User: Which surface does this 69-residue minibinder cover on its target, a bacterial DJ-1/PfpI domain-containing protein?

Target: MNKKIFVMLANGFELIEAMSPVDVLRRAGLNVVTVSTMENTLEVESAQKVKVVADINISDINVGEGVMVVIPGGFPGYVNLRSDSRVVEIVKEYLNSNDKFVGAICGGPTTLGINGLIGDYKFTCHTSVKEEMASEKYEHKDVVVDRNLITSPGAGKSVEFGLALASVFVDEATITKVKKGMELI

Starting binder: MVEKIKKLPKRTKKAIKRAIKKGLLVAEVKMGITLGRLEHALKHAKDPEKLRQVYDAHKAAFDAIQAAQ

Predicted complex (target, then binder):
Amino acid sequence: MNKKIFVMLANGFELIEAMSPVDVLRRAGLNVVTVSTMENTLEVESAQKVKVVADINISDINVGEGVMVVIPGGFPGYVNLRSDSRVVEIVKEYLNSNDKFVGAICGGPTTLGINGLIGDYKFTCHTSVKEEMASEKYEHKDVVVDRNLITSPGAGKSVEFGLALASVFVDEATITKVKKGMELI
Amino acid sequence: MVEKIKKLPKRTKKAIKRAIKKGLLVAEVKMGITLGRLEHALKHAKDPEKLRQVYDAHKAAFDAIQAAQ
């Protein structure tokens, strides 16, 4: 697949929730691009104080080249993402597309919830942000898939979240190979 | 599918459930995508009868996968 999967990073992102999808999706052979939303820098510091160098800055993103956008949690990372109009517009565009997808984990789903984008989508999220979602369609599950929205509750489910995201694009043989390579089976 | 699993010996049922769990993530995710789209389309259909039949078939398969987990 030639299309890009954008993993959005703002200062305060949850390290496990962002890096697990990057790791799993790349193991699956998918074209993952980490995107710094920080002004004029590729350096993004996690909530756990680990600095990463993103692949591009959001000012250089080509939204048309993407097939999926992924919104990690982490405080204040998810607050910084959900209040960034550039991030919100990408999420809105992909939700409204028949062939594009949105992944969101932990507090990341609040990008949809507080910006009027959740509609009647079924979802999960971290229990601490459930009230901010402004929707009764919450499900207490490790991964919720509804149409083009894939959500997960938090860091402890991040590898399963990454595998579900990959499963949109790859076959069972590829998923099995990734699981074996990661010692999951 | 669920009824067939219930009729089998306990040891065989456990082996089937493990095999399903290992090999069905793509099917589960793709069914979730499709069911969501069908459910949404049903809300807006003028003549939903054929569409409901497709939805019911997919829902049954999805429920069987969920029950095996």
């Amino acid at each position: 697949m030639n299309k890009k999967i954008f993993v959005m990073l703002a200062n305060g992102f949850e390290l496990i929730e962002a890096m697990s999808p990057v790791d799993v999706l790349r193991r699956a052979g998918l074209n993952v691009v980490t995107v710094s939303t920080m002004e004029n820098t590729l350096e993004v510091e996690s909530a756990q104080k680990v600095k990463v160098v993103a692949d591009i800055n959001i000012s250089d993103i080509n939204v048309g080249e993407g097939v999926m956008v992924v919104i990690p949690g982490g405080f204040p990372g998810y607050v910084n993402l959900r209040s960034d109009s550039r991030v919100v517009e990408i999420v809105k565009e992909y939700l409204n597309s028949n062939d594009k997808f949105v992944g969101a984990i932990c507090g990341g789903p609040t990008t949809l919830g507080i910006n009027g984008l959740i509609g009647d989508y079924k979802f999960t999220c971290h229990t601490s942000v459930k009230e901010e979602m402004a929707s009764e369609k919450y499900e207490h599950k490790d991964v919720v898939v509804d149409r083009n929205l894939i959500t997960s509750p938090g860091a402890g489910k991040s590898v399963e979240f990454g595998l579900a995201l990959a499963s949109v694009f790859v076959d069972e043989a590829t998923i099995t190979k990734v699981k074996k390579g990661m010692e999951l089976i | 599918m669920v009824e067939k699993i219930k009729k089998l010996p306990k040891r065989t049922k456990k082996a089937i459930k493990r095999a399903i769990k290992k090999g069905l993530l793509v099917a589960e995710v793709k069914m979730g995508i499709t069911l969501g789209r069908l459910e949404h389309a049903l809300k807006h259909a003028k003549d939903p009868e054929k569409l409901r039949q497709v939805y019911d078939a997919h829902k049954a398969a999805f429920d069987a996968i969920q029950a095996a987990q």

Reply: Mainly through its second helix, it covers the target's helical residues Leu163, Ser167 and Glu172, strand residues Phe101 and Val145, and charged loops bearing Asp120, Lys122 and Arg147. All structures and outcomes here are computed, with no experiment behind them.

User: The first trial makes binder substitutions Leu24Arg, Lys30Val and Arg37Leu. Leu24 grazes the target's Glu172, while Lys30 and Arg37 hydrogen-bond to the backbone of its Val168 and Asn98, respectively. What happens?

Reply: Predicted binding is reduced, and no reliable pose emerges. Valine and leucine side chains cannot make those bonds, which may contribute.

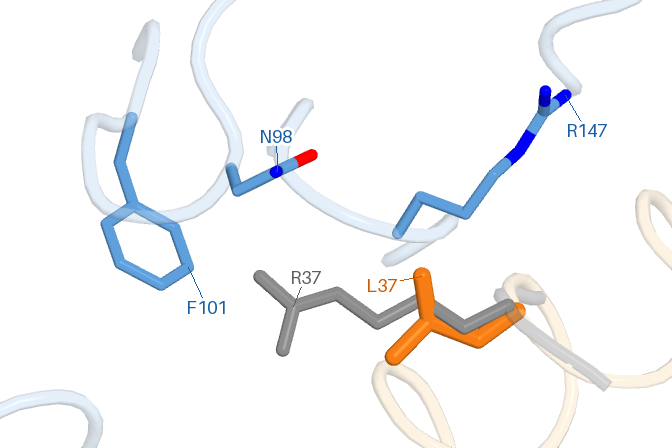
Arg37Leu near target Asn98, Phe101 and Arg147, with the old side chain gray, the new orange and target residues blue. Only one of the repeated predictions is pictured each time, with dashes for its possible hydrogen bonds; only those that persist from model to model count as bonds in the text.

User: What about Leu25Val, Lys30Met and Gln66Glu? Leu25 rests against target Leu163, Lys30 bonds to Val168, and third-helix Gln66 brushes Lys141.

Reply: The modelled interface deteriorates sharply, leaving the binder's placement uncertain. Valine may not reach Leu163, and methionine lacks lysine's hydrogen-bond donor.

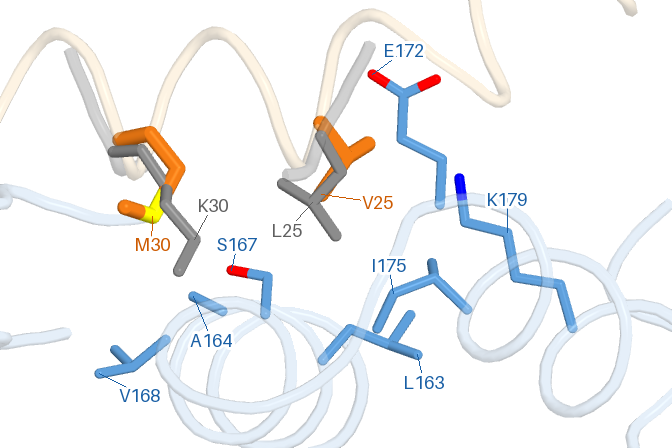
Leu25Val and Lys30Met near target Leu163 and Val168.

User: Next come Val26Ser, Gly32Leu and Thr34Ile. Val26 nestles among target Ser167, Asp171, Glu172 and Ile175, Gly32 skims Val145, and Thr34 has no stable partner.

Reply: Predicted binding is essentially unchanged. Ser26 and Lys30 gain hydrogen bonds to the target backbone, and Leu32 meets Val145, but position 26 loses Ile175 and binder Ile33 loses Arg147. These may cancel out, and the parent sequence stays.

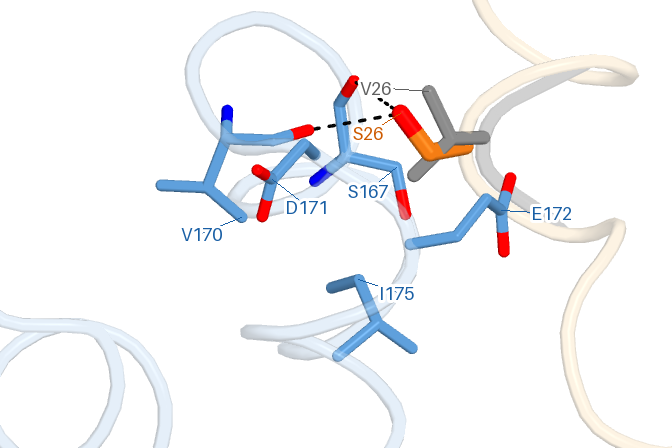
Val26Ser near target Val170, Asp171 and Glu172.

User: And Leu25Asp with Gly36Glu? Leu25 contacts target Leu163, and Gly36 lies lightly against Asp146 and Arg147.

Reply: The pair is predicted to diminish binding greatly, with no dependable pose. Aspartate puts charge against a hydrophobic patch, and glutamate may crowd the space glycine leaves.

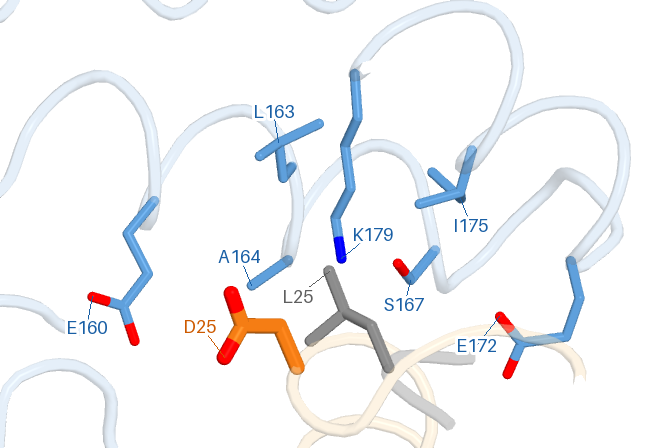
Leu25Asp near target Leu163 and Glu172, overlaid on the parent's pose.

User: How do Lys21Pro, Leu25Val and Lys30Leu fare? First-helix Lys21 has no steady contact, while Leu25 and Lys30 meet target Leu163 and Val168.

Reply: Predicted binding is much reduced, and the docking is unresolved. Proline could distort the helix, on top of a shorter side chain at 25 and a lost donor at 30.

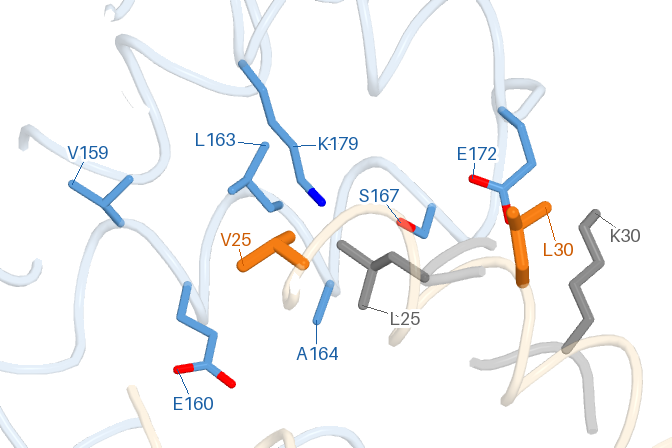
Leu25Val and Lys30Leu near target Leu163 and Ser167, overlaid on the parent's pose.

User: What of Leu24Arg, Val29Ile and Gly36Tyr? Loop residue Leu24 and helical Gly36 only graze the target, whereas Val29 fits against its Val145, Ala164 and Ser167.

Reply: The modelled interface deteriorates severely and has no trustworthy arrangement. Added bulk at 29 or 36 could push the helix away.

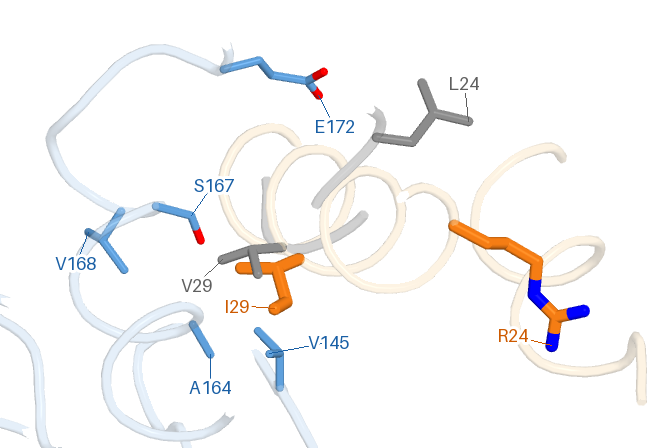
Val29Ile and Leu24Arg near target Ala164, Ser167 and Glu172.

User: Then Ala27Tyr and Val29Tyr? Ala27's backbone hydrogen-bonds to target Glu172, and Val29 sits against Ala164 and its neighbours.

Reply: Predicted binding is strongly reduced, without a credible pose. A ring may not fit Val29's niche, though either tyrosine could be responsible.

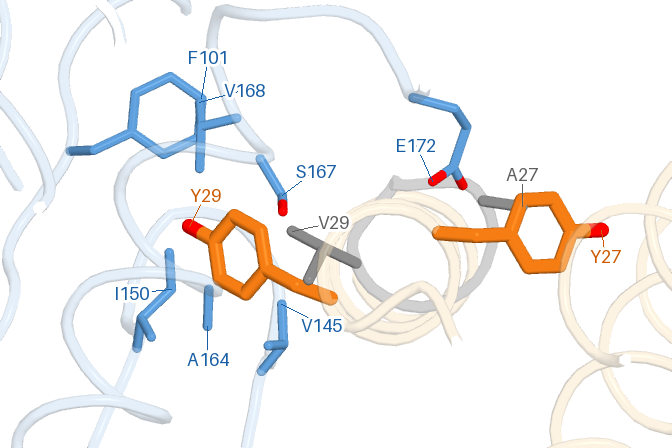
Val29Tyr and Ala27Tyr near target Ala164 and Glu172, overlaid on the parent's pose.

User: Consider Leu24Ile, Ala27Val and Ile33Tyr. Leu24 and Ala27 adjoin target Glu172, and Ile33 lies against Phe101, Arg147 and Val168.

Reply: These are predicted to diminish binding heavily, and the binder finds no clear position. Tyrosine may overfill Ile33's site, or the beta-branched residues may disturb the start of the helix.

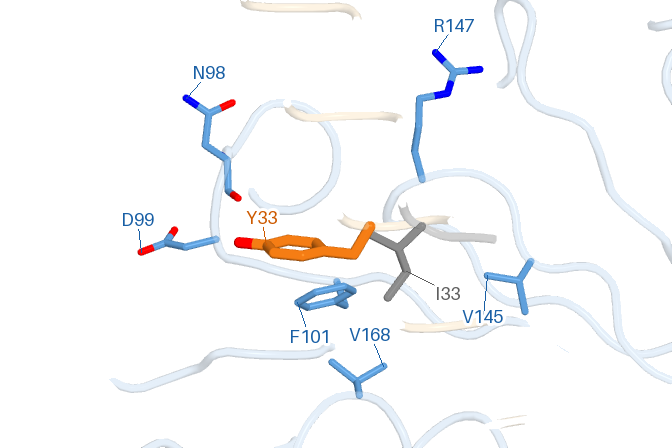
Ile33Tyr near target Phe101, Arg147 and Val168.

User: What do Lys21Arg and Gly32Leu do? Lys21 lacks a lasting partner, and Gly32 skims target Val145, Asp146 and Arg147.

Reply: Predicted binding is improved, and this becomes the parent sequence. Leu32 settles against Val145, while binder Val29 loses Val145 and Ala164, and Arg21 makes no steady contact. Leucine plausibly adds hydrophobic cover and stabilizes the helix, but its effect is not isolated.

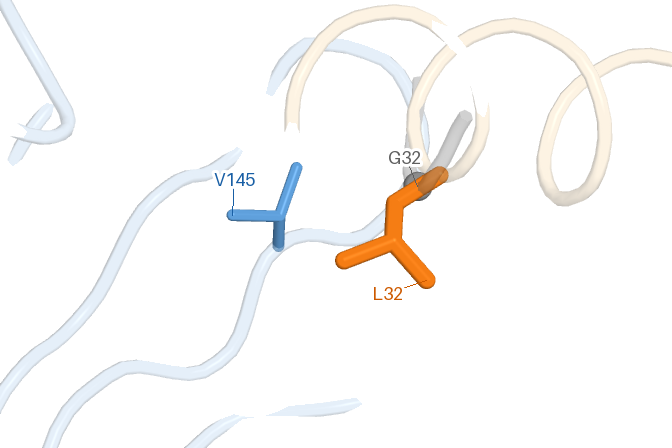
Gly32Leu beside target Val145.

User: On that parent, what about Gly36Ala and Glu39Asp? Gly36 brushes target Asp146 and Arg147, and Glu39 forms a salt bridge with Lys122.

Reply: The modelled interface deteriorates markedly, with no convincing pose. Aspartate may be too short for the bridge, or even a methyl group may crowd position 36.

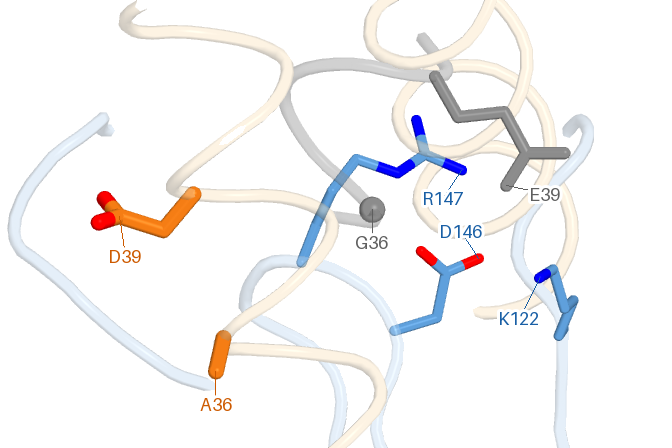
Glu39Asp and Gly36Ala near target Lys122, Asp146 and Arg147, overlaid on the parent's pose.

User: And Thr34Ile with His40Tyr? Thr34 has no regular contact, while His40 leans on target Arg147 and hydrogen-bonds to it.

Reply: Predicted binding is reduced. Tyr40 still lies against Arg147 but lacks the hydrogen bond, and Ile34 gains no partner. This pairing cannot show which substitution is responsible.

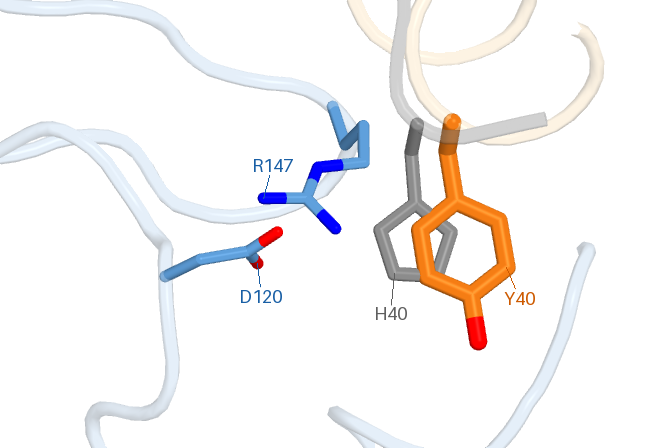
His40Tyr near target Asp120 and Arg147.

User: Now His40Tyr comes with Pro9Arg and His58Gln. His40 bonds to target Arg147, while Pro9 and His58, in the first and third helices, have no steady target contacts.

Reply: Together they are predicted to boost binding greatly, giving a new parent sequence. Tyr40 spans Asp120 and Arg147, and binder Leu24, Leu25 and Val29 pick up Glu172, Ile175 and Ala164, respectively. Arg9 and Gln58 remain off the interface but may help through the fold. Since Tyr40 also appears in the previous trial, it cannot take the credit alone.

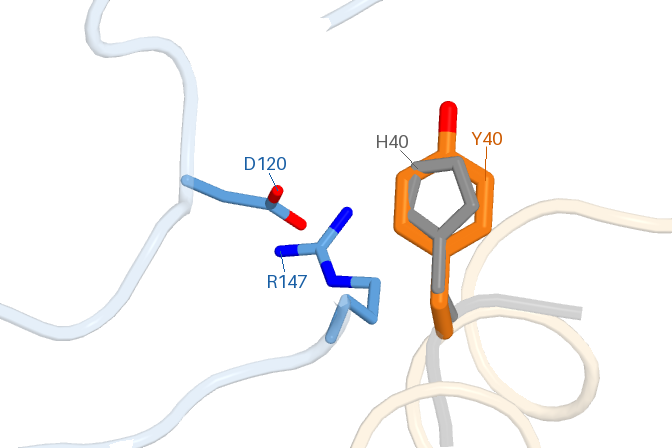
His40Tyr beside target Asp120 and Arg147.

User: What follows from Gly23Asn, Ile33Val and Lys43Arg? Loop residue Gly23 grazes target Glu172, Ile33 meets Phe101, Arg147 and Val168, and Lys43 salt-bridges Asp120 near the like-charged Lys137.

Reply: Predicted binding is greatly reduced. Val33 retains only Phe101, and Arg43 keeps the bridge but approaches positive Arg147. Asn23 brushes Glu160, Leu163 and Lys179, while binder Leu24 loses Glu172 and Leu25 loses Leu163 and its backbone bond to Glu172. That suggests a shifted loop as well as thinner packing.

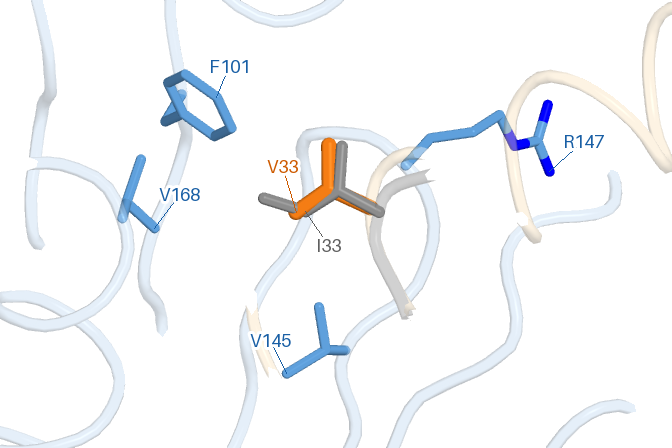
Ile33Val near target Phe101, Arg147 and Val168.

User: How about Gly23Ala, Leu24Tyr and Lys43Ile? Gly23 and Leu24 border target Glu172, and Lys43 pairs with Asp120.

Reply: The modelled interface deteriorates badly, and the pose is uncertain. Isoleucine cannot form the salt bridge, and the loop may need glycine's flexibility.

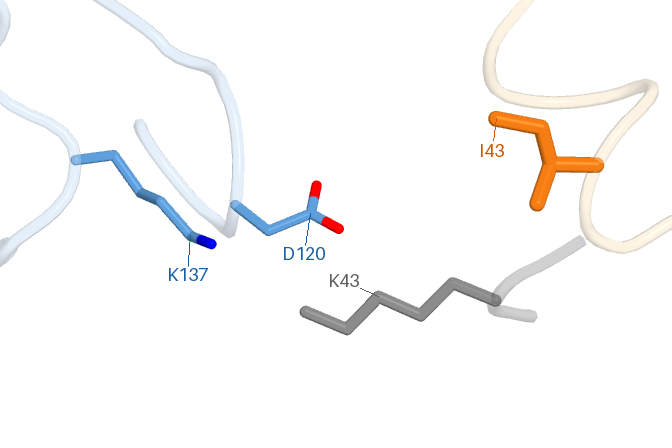
Lys43Ile near target Asp120 and Lys137, overlaid on the parent's pose.

User: And Val29Ala with Glu39Arg? Val29 contacts target Ala164 and Ser167, and Glu39 pairs with Lys122.

Reply: Predicted binding is far reduced, with no settled placement. Alanine probably leaves a gap, and arginine would repel Lys122.

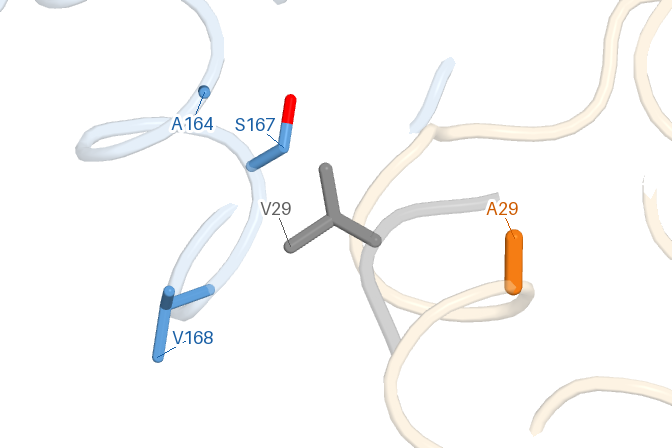
Val29Ala near target Ala164 and Ser167, overlaid on the parent's pose.

User: Which design is best overall?

Reply: The one carrying Pro9Arg, Lys21Arg, Gly32Leu, His40Tyr and His58Gln. Its interface is confidently modelled, and its predicted binding is much improved over the start.

Final binder: MVEKIKKLRKRTKKAIKRAIRKGLLVAEVKMLITLGRLEYALKHAKDPEKLRQVYDAQKAAFDAIQAAQ

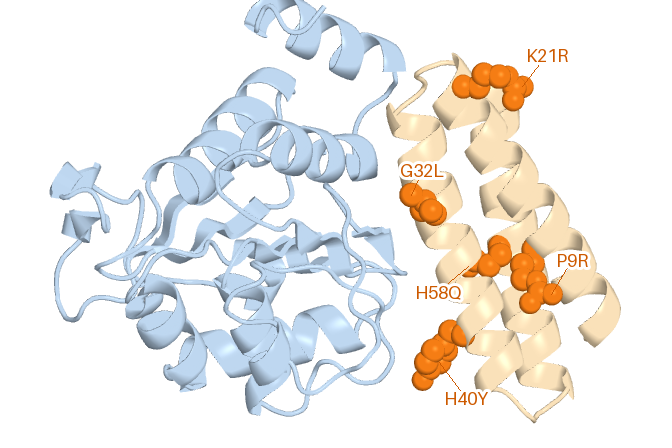
The final complex, with the target pale blue, the binder pale orange and side chains that differ from the start as orange spheres.

User: What does this target want from a binder?

Reply: The predictions favor a helix with closely fitted aliphatic side chains: Leu25 against target Leu163 and Ile175, Val29 against Ala164 and Ser167, Leu32 against Val145, and Ile33 against Phe101 and Val168. The backbone of binder residues 25 to 27 hydrogen-bonds to Glu172, and position 26 may accept serine as well as valine.

Farther along, they favor polar partners: binder Arg37 for the backbone of target Asn98, Glu39 for Lys122, and Lys43 and His44 for Asp120. Tyr40 covers Arg147, though it is favored only alongside Arg9 and Gln58.

Since the substitutions come in groups, the cautions are inferences. The predictions argue against replacing binder Gly23 or Gly36, resizing positions 25, 29 or 33, making 30, 37 or 43 hydrophobic, and shortening Glu39 or reversing its charge.